# Designing a minibinder against a Wenyingzhuangia lipoprotein

The target was a beta-barrel fold lipoprotein from Wenyingzhuangia, or possibly one domain of it.

Target sequence: MKKRVLSMLFIAMTMIACSSDDSSNIEDESISTSEKNNFEVVYTQKGDLDESIIIFNMIGVNDGFVASNIIDKEENKDLGDKPFLSMHEKTEGTYAYTVKDKVESVMITFSSSVDEEASKALEINIKVLKDDKEVYNQDEKIEIGKTLISKSFSVE

Starting binder sequence: DDSIVKILKELMEYSIKELKELKKKKSKKYLERAIRIVVKHITEIAKNNGNTNPDYRDYIKSLLKDFYDELRKNFPDIDLKDVLQ

This is the structural model for those sequences.
């Protein structure tokens, strides 16, 4: 019986890992149906972007594989399946990224640094919509001169 | 799971590509800051995946070492000792 689990990163956060169980025994394997959904990430940024560095990744995942391209909704632009986004190159405001195809989960990674010469702190919000329903919403504030905040998580 | 390791490997490759493009557009000081953030970003992803998947831990460490070597190769003028442990 085989179970595919969420991304390794999500498993670490929830302590729900595939066990090291040797399932070559005669155990009957359960059949599971993994639900696929639309996912949208709504990202908001405000700060001294010229004096900040901001890296953002979004990856759609089915059964542990990259399973969808990512669409920039405002530009109606396909970014490929593993966009590496330098958000400090964009203006203050709100940006929306969606999976092109329905997926079981999205993995999101965010890192930032605000230079000591920046005029103000960086404020960001990350919101995730699953089939248009908000399922994740977090604010982060990165103070002037703070070199890095790294966050990595999965949403199902 | 081979797919999660593949994702990490592709992020490593893509980040080096983006840093090379950034080198053409920005000052050395800016590039240095960007490389430092990318290193921390990728290192955290690699550590998290290694911690949750012991069977892949050594391979993930090997990928990370190769990534650091590739950064040194492509950006020899940038001192990265403080971020590469």
């Amino acid at each position: 019986m085989k179970k595919r689990v969420l991304s390794m990163l999500f498993i670490a956060m929830t302590m729900i890992a595939c066990s090291s169980d040797d399932s070559s025994n005669i155990e009957d394997e359960s059949i599971s149906t993994s639900e696929k959904n639309n996912f949208e990430v709504v990202y908001t940024q405000k700060g001294d972007l010229d004096e900040s560095i901001i890296i953002f990744n979004m990856i759609g995942v089915n059964d542990g594989f990259v399973a969808s391209n990512i669409i920039d909704k405002e530009e109606n632009k396909d970014l490929g399946d593993k966009p590496f986004l330098s958000m400090h190159e964009k203006t203050e405001g709100t940006y929306a990224y969606t999976v092109k195809d329905k997926v079981e989960s999205v993995m999101i990674t965010f890192s930032s640094s605000v230079d000591e010469e920046a005029s103000k702190a960086l404020e960001i919000n990350i919101k995730v919509l699953k089939d248009d329903k908000e399922v994740y919403n977090q604010d982060e504030k990165i103070e002037i001169g703070k070199t890095l905040i790294s966050k990595s998580f999965s949403v199902e | 799971d081979d797919s999660i390791v593949k994702i990490l490997k592709e992020l490593m490759e893509y980040s080096i590509k983006e840093l090379k493009e950034l080198k053409k557009k920005k000052s050395k000081k800016y590039l240095e800051r960007a490389i430092r953030i990318v290193v921390k970003h990728i290192t955290e992803i690699a550590k998290n995946n290694g911690n949750t998947n012991p069977d892949y831990r050594d391979y993930i460490k090997s990928l990370l070492k190769d990534f650091y070597d590739e950064l040194r190769k492509n950006f020899p003028d940038i001192d990265l000792k403080d971020v590469l442990q």

Nothing was measured in the laboratory; all structures and all effects on binding were predicted by a model.

## Along the binder's second helix

Trial 1 made the edit I37E in helix 2, and the variant was predicted to bind worse than the starting design. Neither could be placed reliably on the target, so no contact explained the cost of exchanging a hydrophobic side chain for a charged one. The start remained the incumbent.

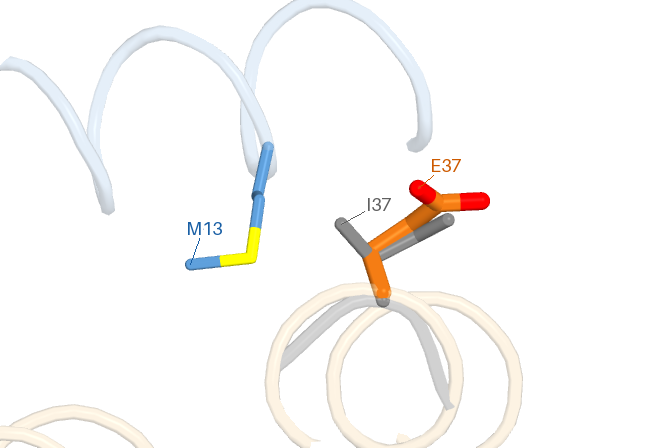
I37E near target M13, with the old binder laid onto the new pose; close-ups show the old side chain in gray, the new one in orange and target residues in blue. These views use one predicted model apiece and draw its polar contacts as dashes; a bond that most other predictions lack is treated as absent in the text.

K29L, in trial 2, was predicted to be tolerated but brought no gain. The binder's position stayed uncertain without this helix 2 charge, and the edit was dropped.

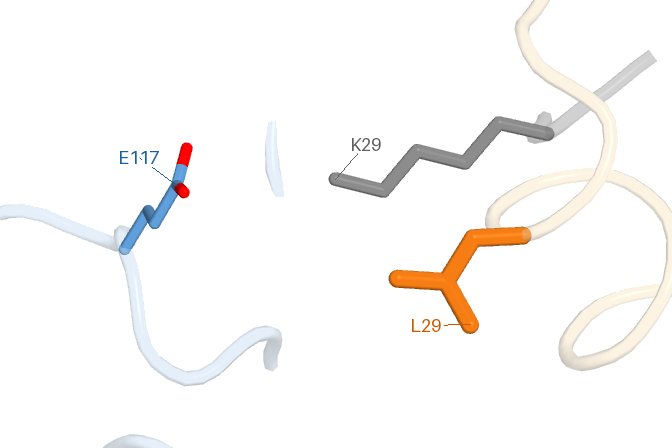
K29L beside target E117.

Trial 3 introduced I45L, which left predicted binding about the same. Exchanging these similar hydrophobic residues in helix 2 produced no dependable pose, and the incumbent stood.

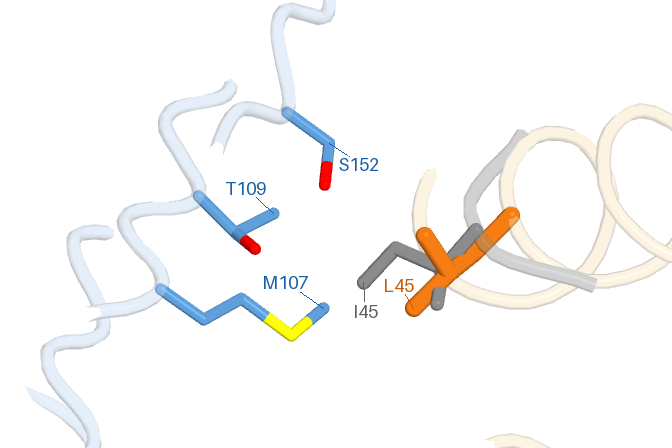
I45L with target M107, T109 and S152.

With I37F, trial 4 gave a poorer predicted binder. The aromatic ring may have been too bulky, although the pose was again too uncertain to tell. I37 was retained.

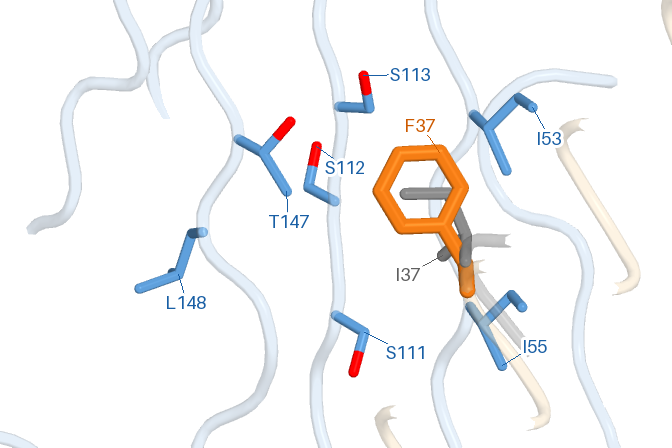
I37F among target I53, I55, S111, S113 and L148.

In trial 5, N48H was predicted to be advantageous. The binder now took up a defined position, with H48, toward the end of helix 2, resting against target S152. The imidazole ring probably gave this strand a broader packing surface than asparagine had. The variant became the incumbent.

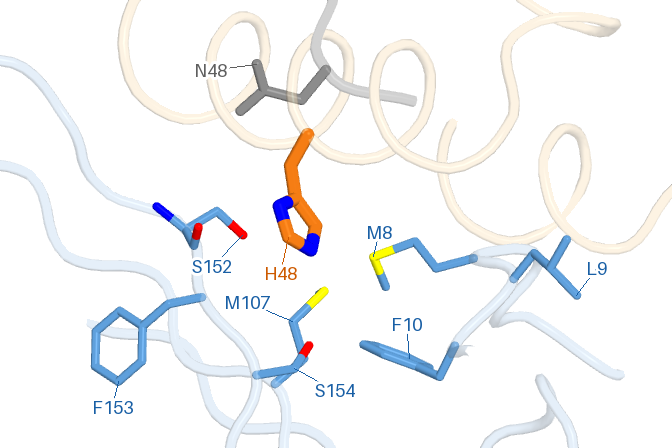
N48H with target M107, S152, F153 and S154.

Trial 6 combined R33K and I37S in helix 2, and the pair was computed to be unfavorable. In the incumbent, R33 lay against target I53, formed a salt bridge with target D115 and hydrogen-bonded to the backbone of target E51. Binder I37 covered target I53, I55 and S111 through S113. The variant no longer docked convincingly. Lysine offers fewer hydrogen-bond donors than arginine, and serine little nonpolar surface, so either edit could have been responsible. Neither was kept.

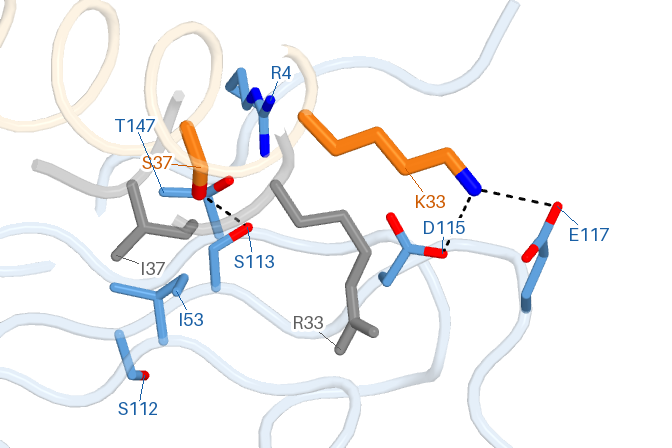
R33K and I37S with target I53, S112, S113 and D115.

## The paired helices and the binder's loops

Trial 7 brought together S15L in helix 1 and I37V in helix 2, and the design was predicted to bind far better. S15 had only grazed target F84, whereas L15 packed against target I55. V37 kept isoleucine's contacts with target I53 and I55 and also met target L148. As the pose shifted, binder L19 and V38 reached target M87, and binder K29 formed a salt bridge with target E116. The binder gave up the salt bridge from its E10 to target K82 and the bond from its R33 to target E51.

Fuller burial of the target's hydrophobic side chains was a plausible cause, but neither edit was tested alone. Both passed into the new incumbent.

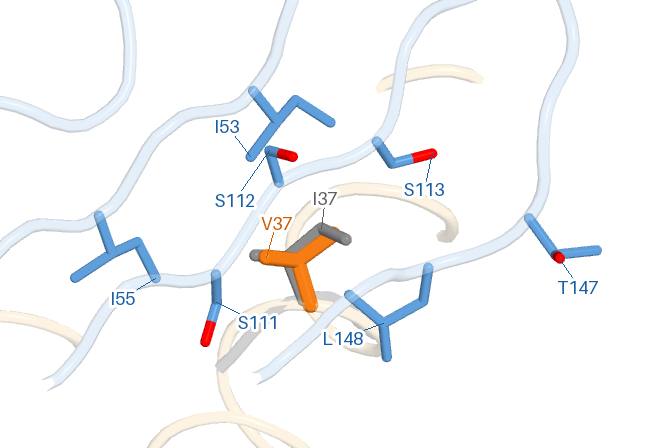
I37V among target I53, I55, S111, S112 and L148.

The loop edits K26I and N53S, in trial 8, made the design much less likely to bind, by the model. K26 had brushed target D50, while I26 lay against target V5 in an altered pose. Binder position 53 made no lasting contact before or after. The links from binder L19, K29 and R33 to target M87, E116 and S113, respectively, disappeared. The new hydrophobic residue may have encouraged a competing placement, but the two edits could not be separated, and both were discarded.

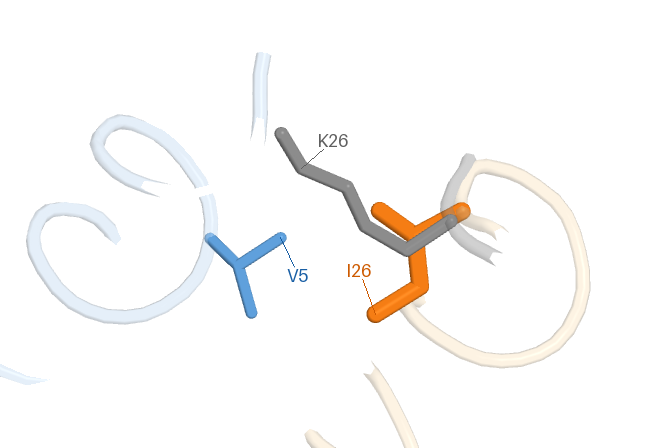
K26I beside target V5, with the old binder laid onto the new pose.

Trial 9 tested N53H alone, which was predicted to be severely damaging. Neither side chain at this loop position held a steady contact with the target. Elsewhere, binder H48 left target S152, while binder E10 paired with target K82 and binder L15 met target F84. The contacts offered no direct explanation; perhaps asparagine helped shape the loop. N53 stayed.

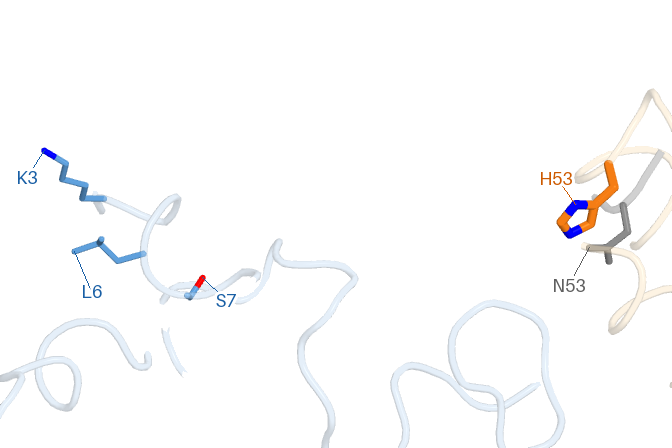
N53H with target K3, L6 and S7.

K25M in helix 1 and R33Y in helix 2 yielded a far poorer predicted binder in trial 10. K25 had no persistent partner, but R33 had hydrogen-bonded to the side chain and backbone of target S113 and paired with target D115. The variant had no reliable pose. Tyrosine cannot supply that salt bridge, which made R33Y the likelier cause, though this was not isolated. The incumbent was unchanged.

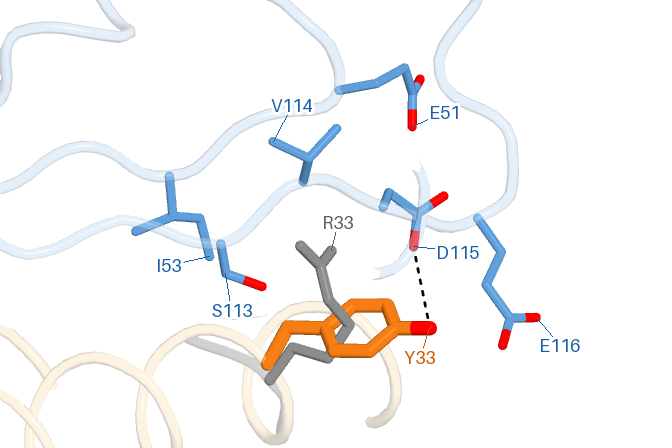
R33Y with target I53, S113, D115 and E116.

## The flank around target S150

Trial 11 reversed a helix 2 charge with E44K, an edit computed to be highly unfavorable. E44 had rested against target K151, whereas K44 lay on target I149 and S150 and hydrogen-bonded to the I149 backbone. The binder moved and gained contacts, including a hydrogen bond from its E18 to target H88. However, binder K29, V37 and H41 lost their links to target E116, S111 and N57, respectively. Repulsion between K44 and target K151 may have contributed. The edit was rejected.

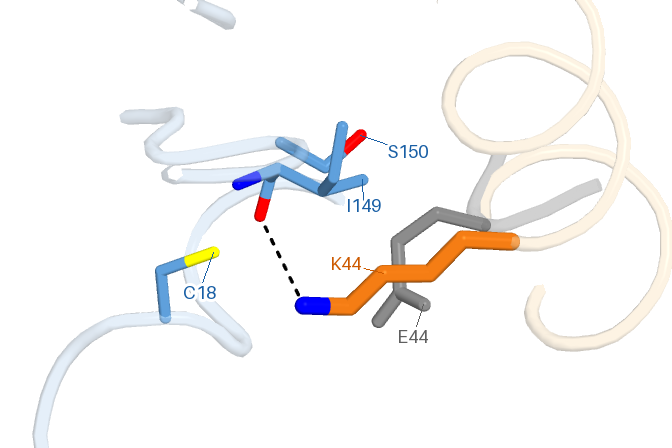
E44K with target I149 and S150, the old binder laid onto the new pose.

In trial 12, E44N was predicted to bind worse. The neutral asparagine hydrogen-bonded to target S150 instead of touching target K151, and binder I7 gained target I59. The milder penalty was consistent with a preference for negative charge beside target K151, although E44 had shown no salt bridge. Glutamate was kept.

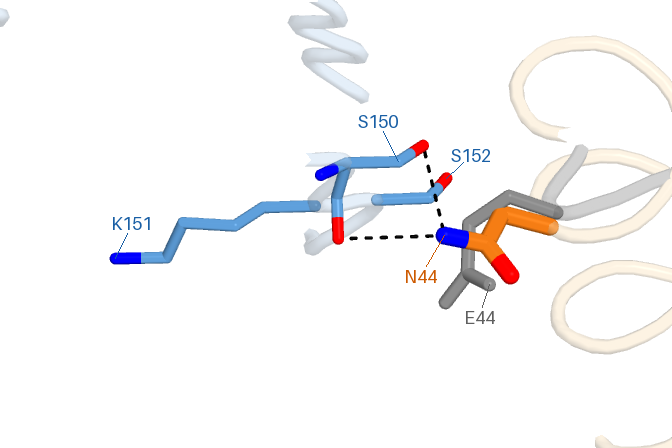
E44N beside target S150, K151 and S152.

Trial 13 paired K25L in helix 1 with R36P in helix 2 and was predicted to bind far worse. Position 25 still had no steady contact, and P36 lacked the light touch that R36 had made on target L148. In the displaced pose, binder L19 left target M87, and binder K29 switched from target E116 to E117. Proline lacks the backbone NH that a helix needs, so distortion was a reasonable but unproven explanation. Neither edit was adopted.

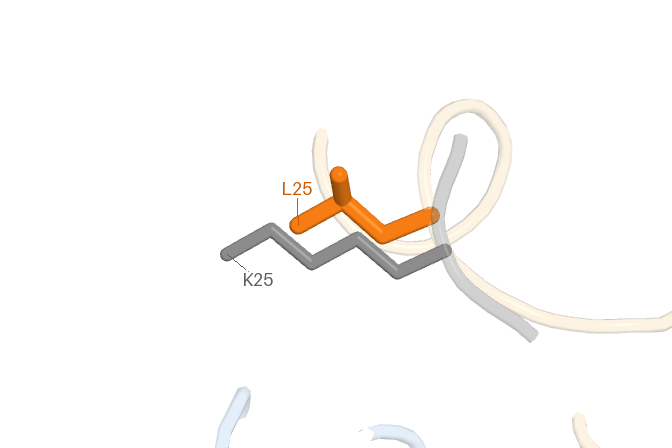
K25L with the old binder laid onto the new pose and no target residue near enough to draw.

## The target's strands and adjoining acidic loop

L15V in helix 1 and R33L in helix 2, in trial 14, were together predicted to be very damaging. V15 touched target L85 instead of I55. L33 still packed against target I53, S113 and D115, but without arginine's hydrogen bonds or salt bridge. Binder L19 and V38 also lost target M87, and binder H48 lost target S152. Both shorter reach at 15 and lost polarity at 33 could have mattered. The incumbent stood.

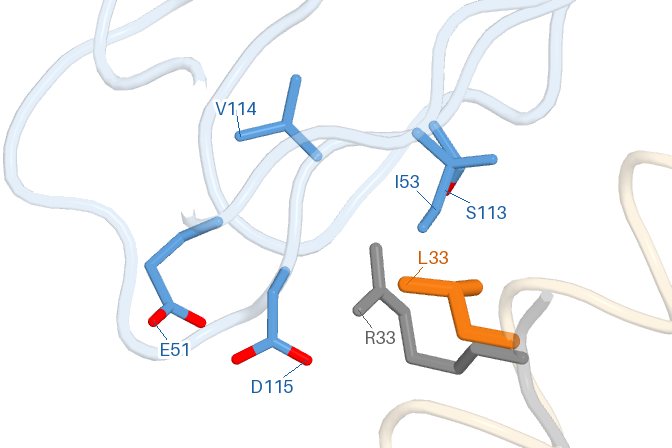
R33L with target I53, S113 and D115.

Trial 15 made H41E, leaving the design far less likely to bind, by the model. From the middle of helix 2, H41 had packed against target I55 and T109 through S111 and hydrogen-bonded to target N57 and S111. With glutamate, no trustworthy pose remained. A carboxylate probably could not replace a ring that both packed and donated hydrogen bonds, and H41 was retained.

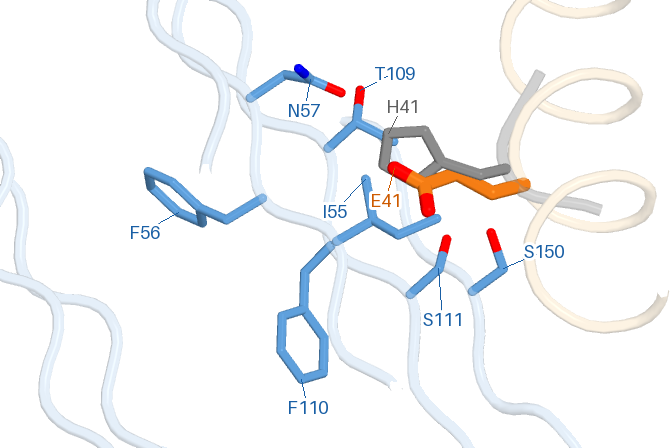
H41E with target I55, N57, T109 and S111, the variant laid onto the earlier design's pose.

E44Y gave a much poorer predicted binder in trial 16. Tyrosine lay on target S150 and S152 instead of K151. Binder E18 gained a hydrogen bond to target H88, but binder H48 lost target S152 and S154, and binder K29 lost target E116. Besides removing the negative charge, as the other edits here had, the ring may have crowded out H48 on the next helical turn. E44 stayed.

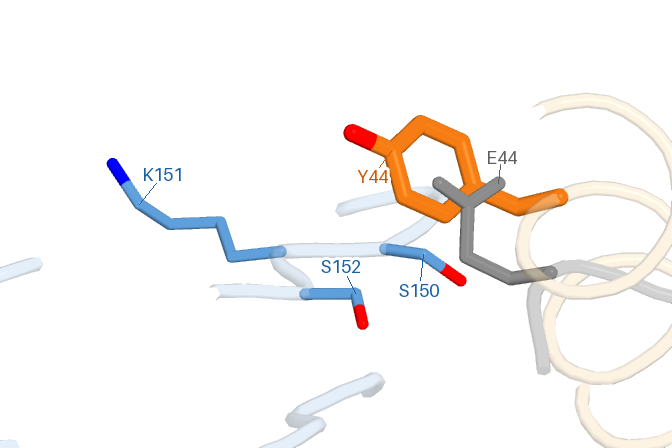
E44Y beside target S150, K151 and S152.

In trial 17, K29R in helix 2 was computed to be favorable. Lysine's salt bridge with target E116 gave way to one between arginine and target D115, and binder I7 gained packing against target I59. The broad guanidinium group may have fitted this acidic loop better. The variant became the incumbent.

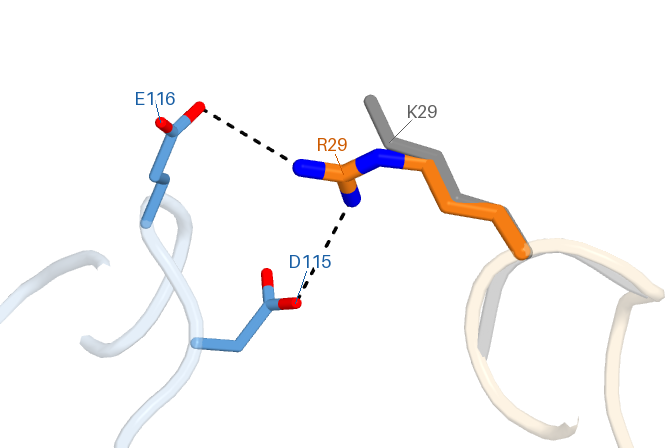
K29R with target D115 and E116.

## What the target wants from a binder

The best design overall carried S15L, K29R, I37V and N48H. It had a confidently modelled interface and was predicted to bind far better than the start.

Final binder sequence: DDSIVKILKELMEYLIKELKELKKKKSKRYLERAIRVVVKHITEIAKHNGNTNPDYRDYIKSLLKDFYDELRKNFPDIDLKDVLQ

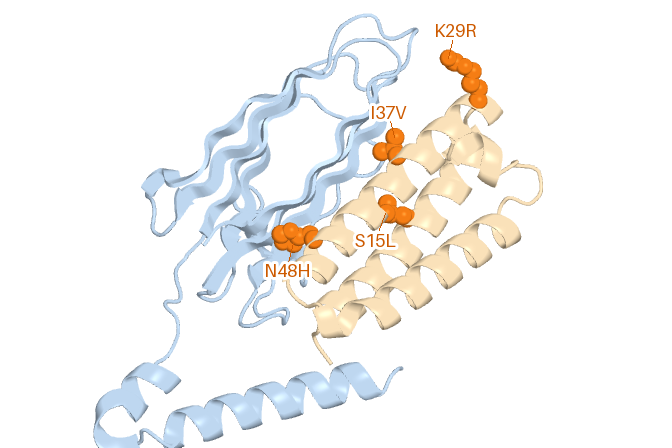
The final complex, with the target in pale blue, the binder in pale orange and side chains differing from the start as orange spheres.

The predictions favored a hydrophobic center over target I53, I55 and M87, supplied by binder L15, V37 and V38. A compact, branched nonpolar residue appeared to suit position 37. Along the target's strands, they favored histidine at binder 41, bonding to target N57 and S111, and at binder 48, packing against target M107, S152 and F153 and bonding to S154. At the acidic loop, they favored arginine at binder 29 and probably 33, both paired with target D115. Binder I4, I7, L11 and Y14 extended the packing across target F65, V66 and F84, but were never varied.

The predictions argued against glutamate or phenylalanine at binder 37, an acid at 41, and replacing binder E44 or N53, even where new contacts appeared. On the weaker evidence of paired edits, they also discouraged replacing R33, placing proline in helix 2 or putting a hydrophobic residue at loop position 26.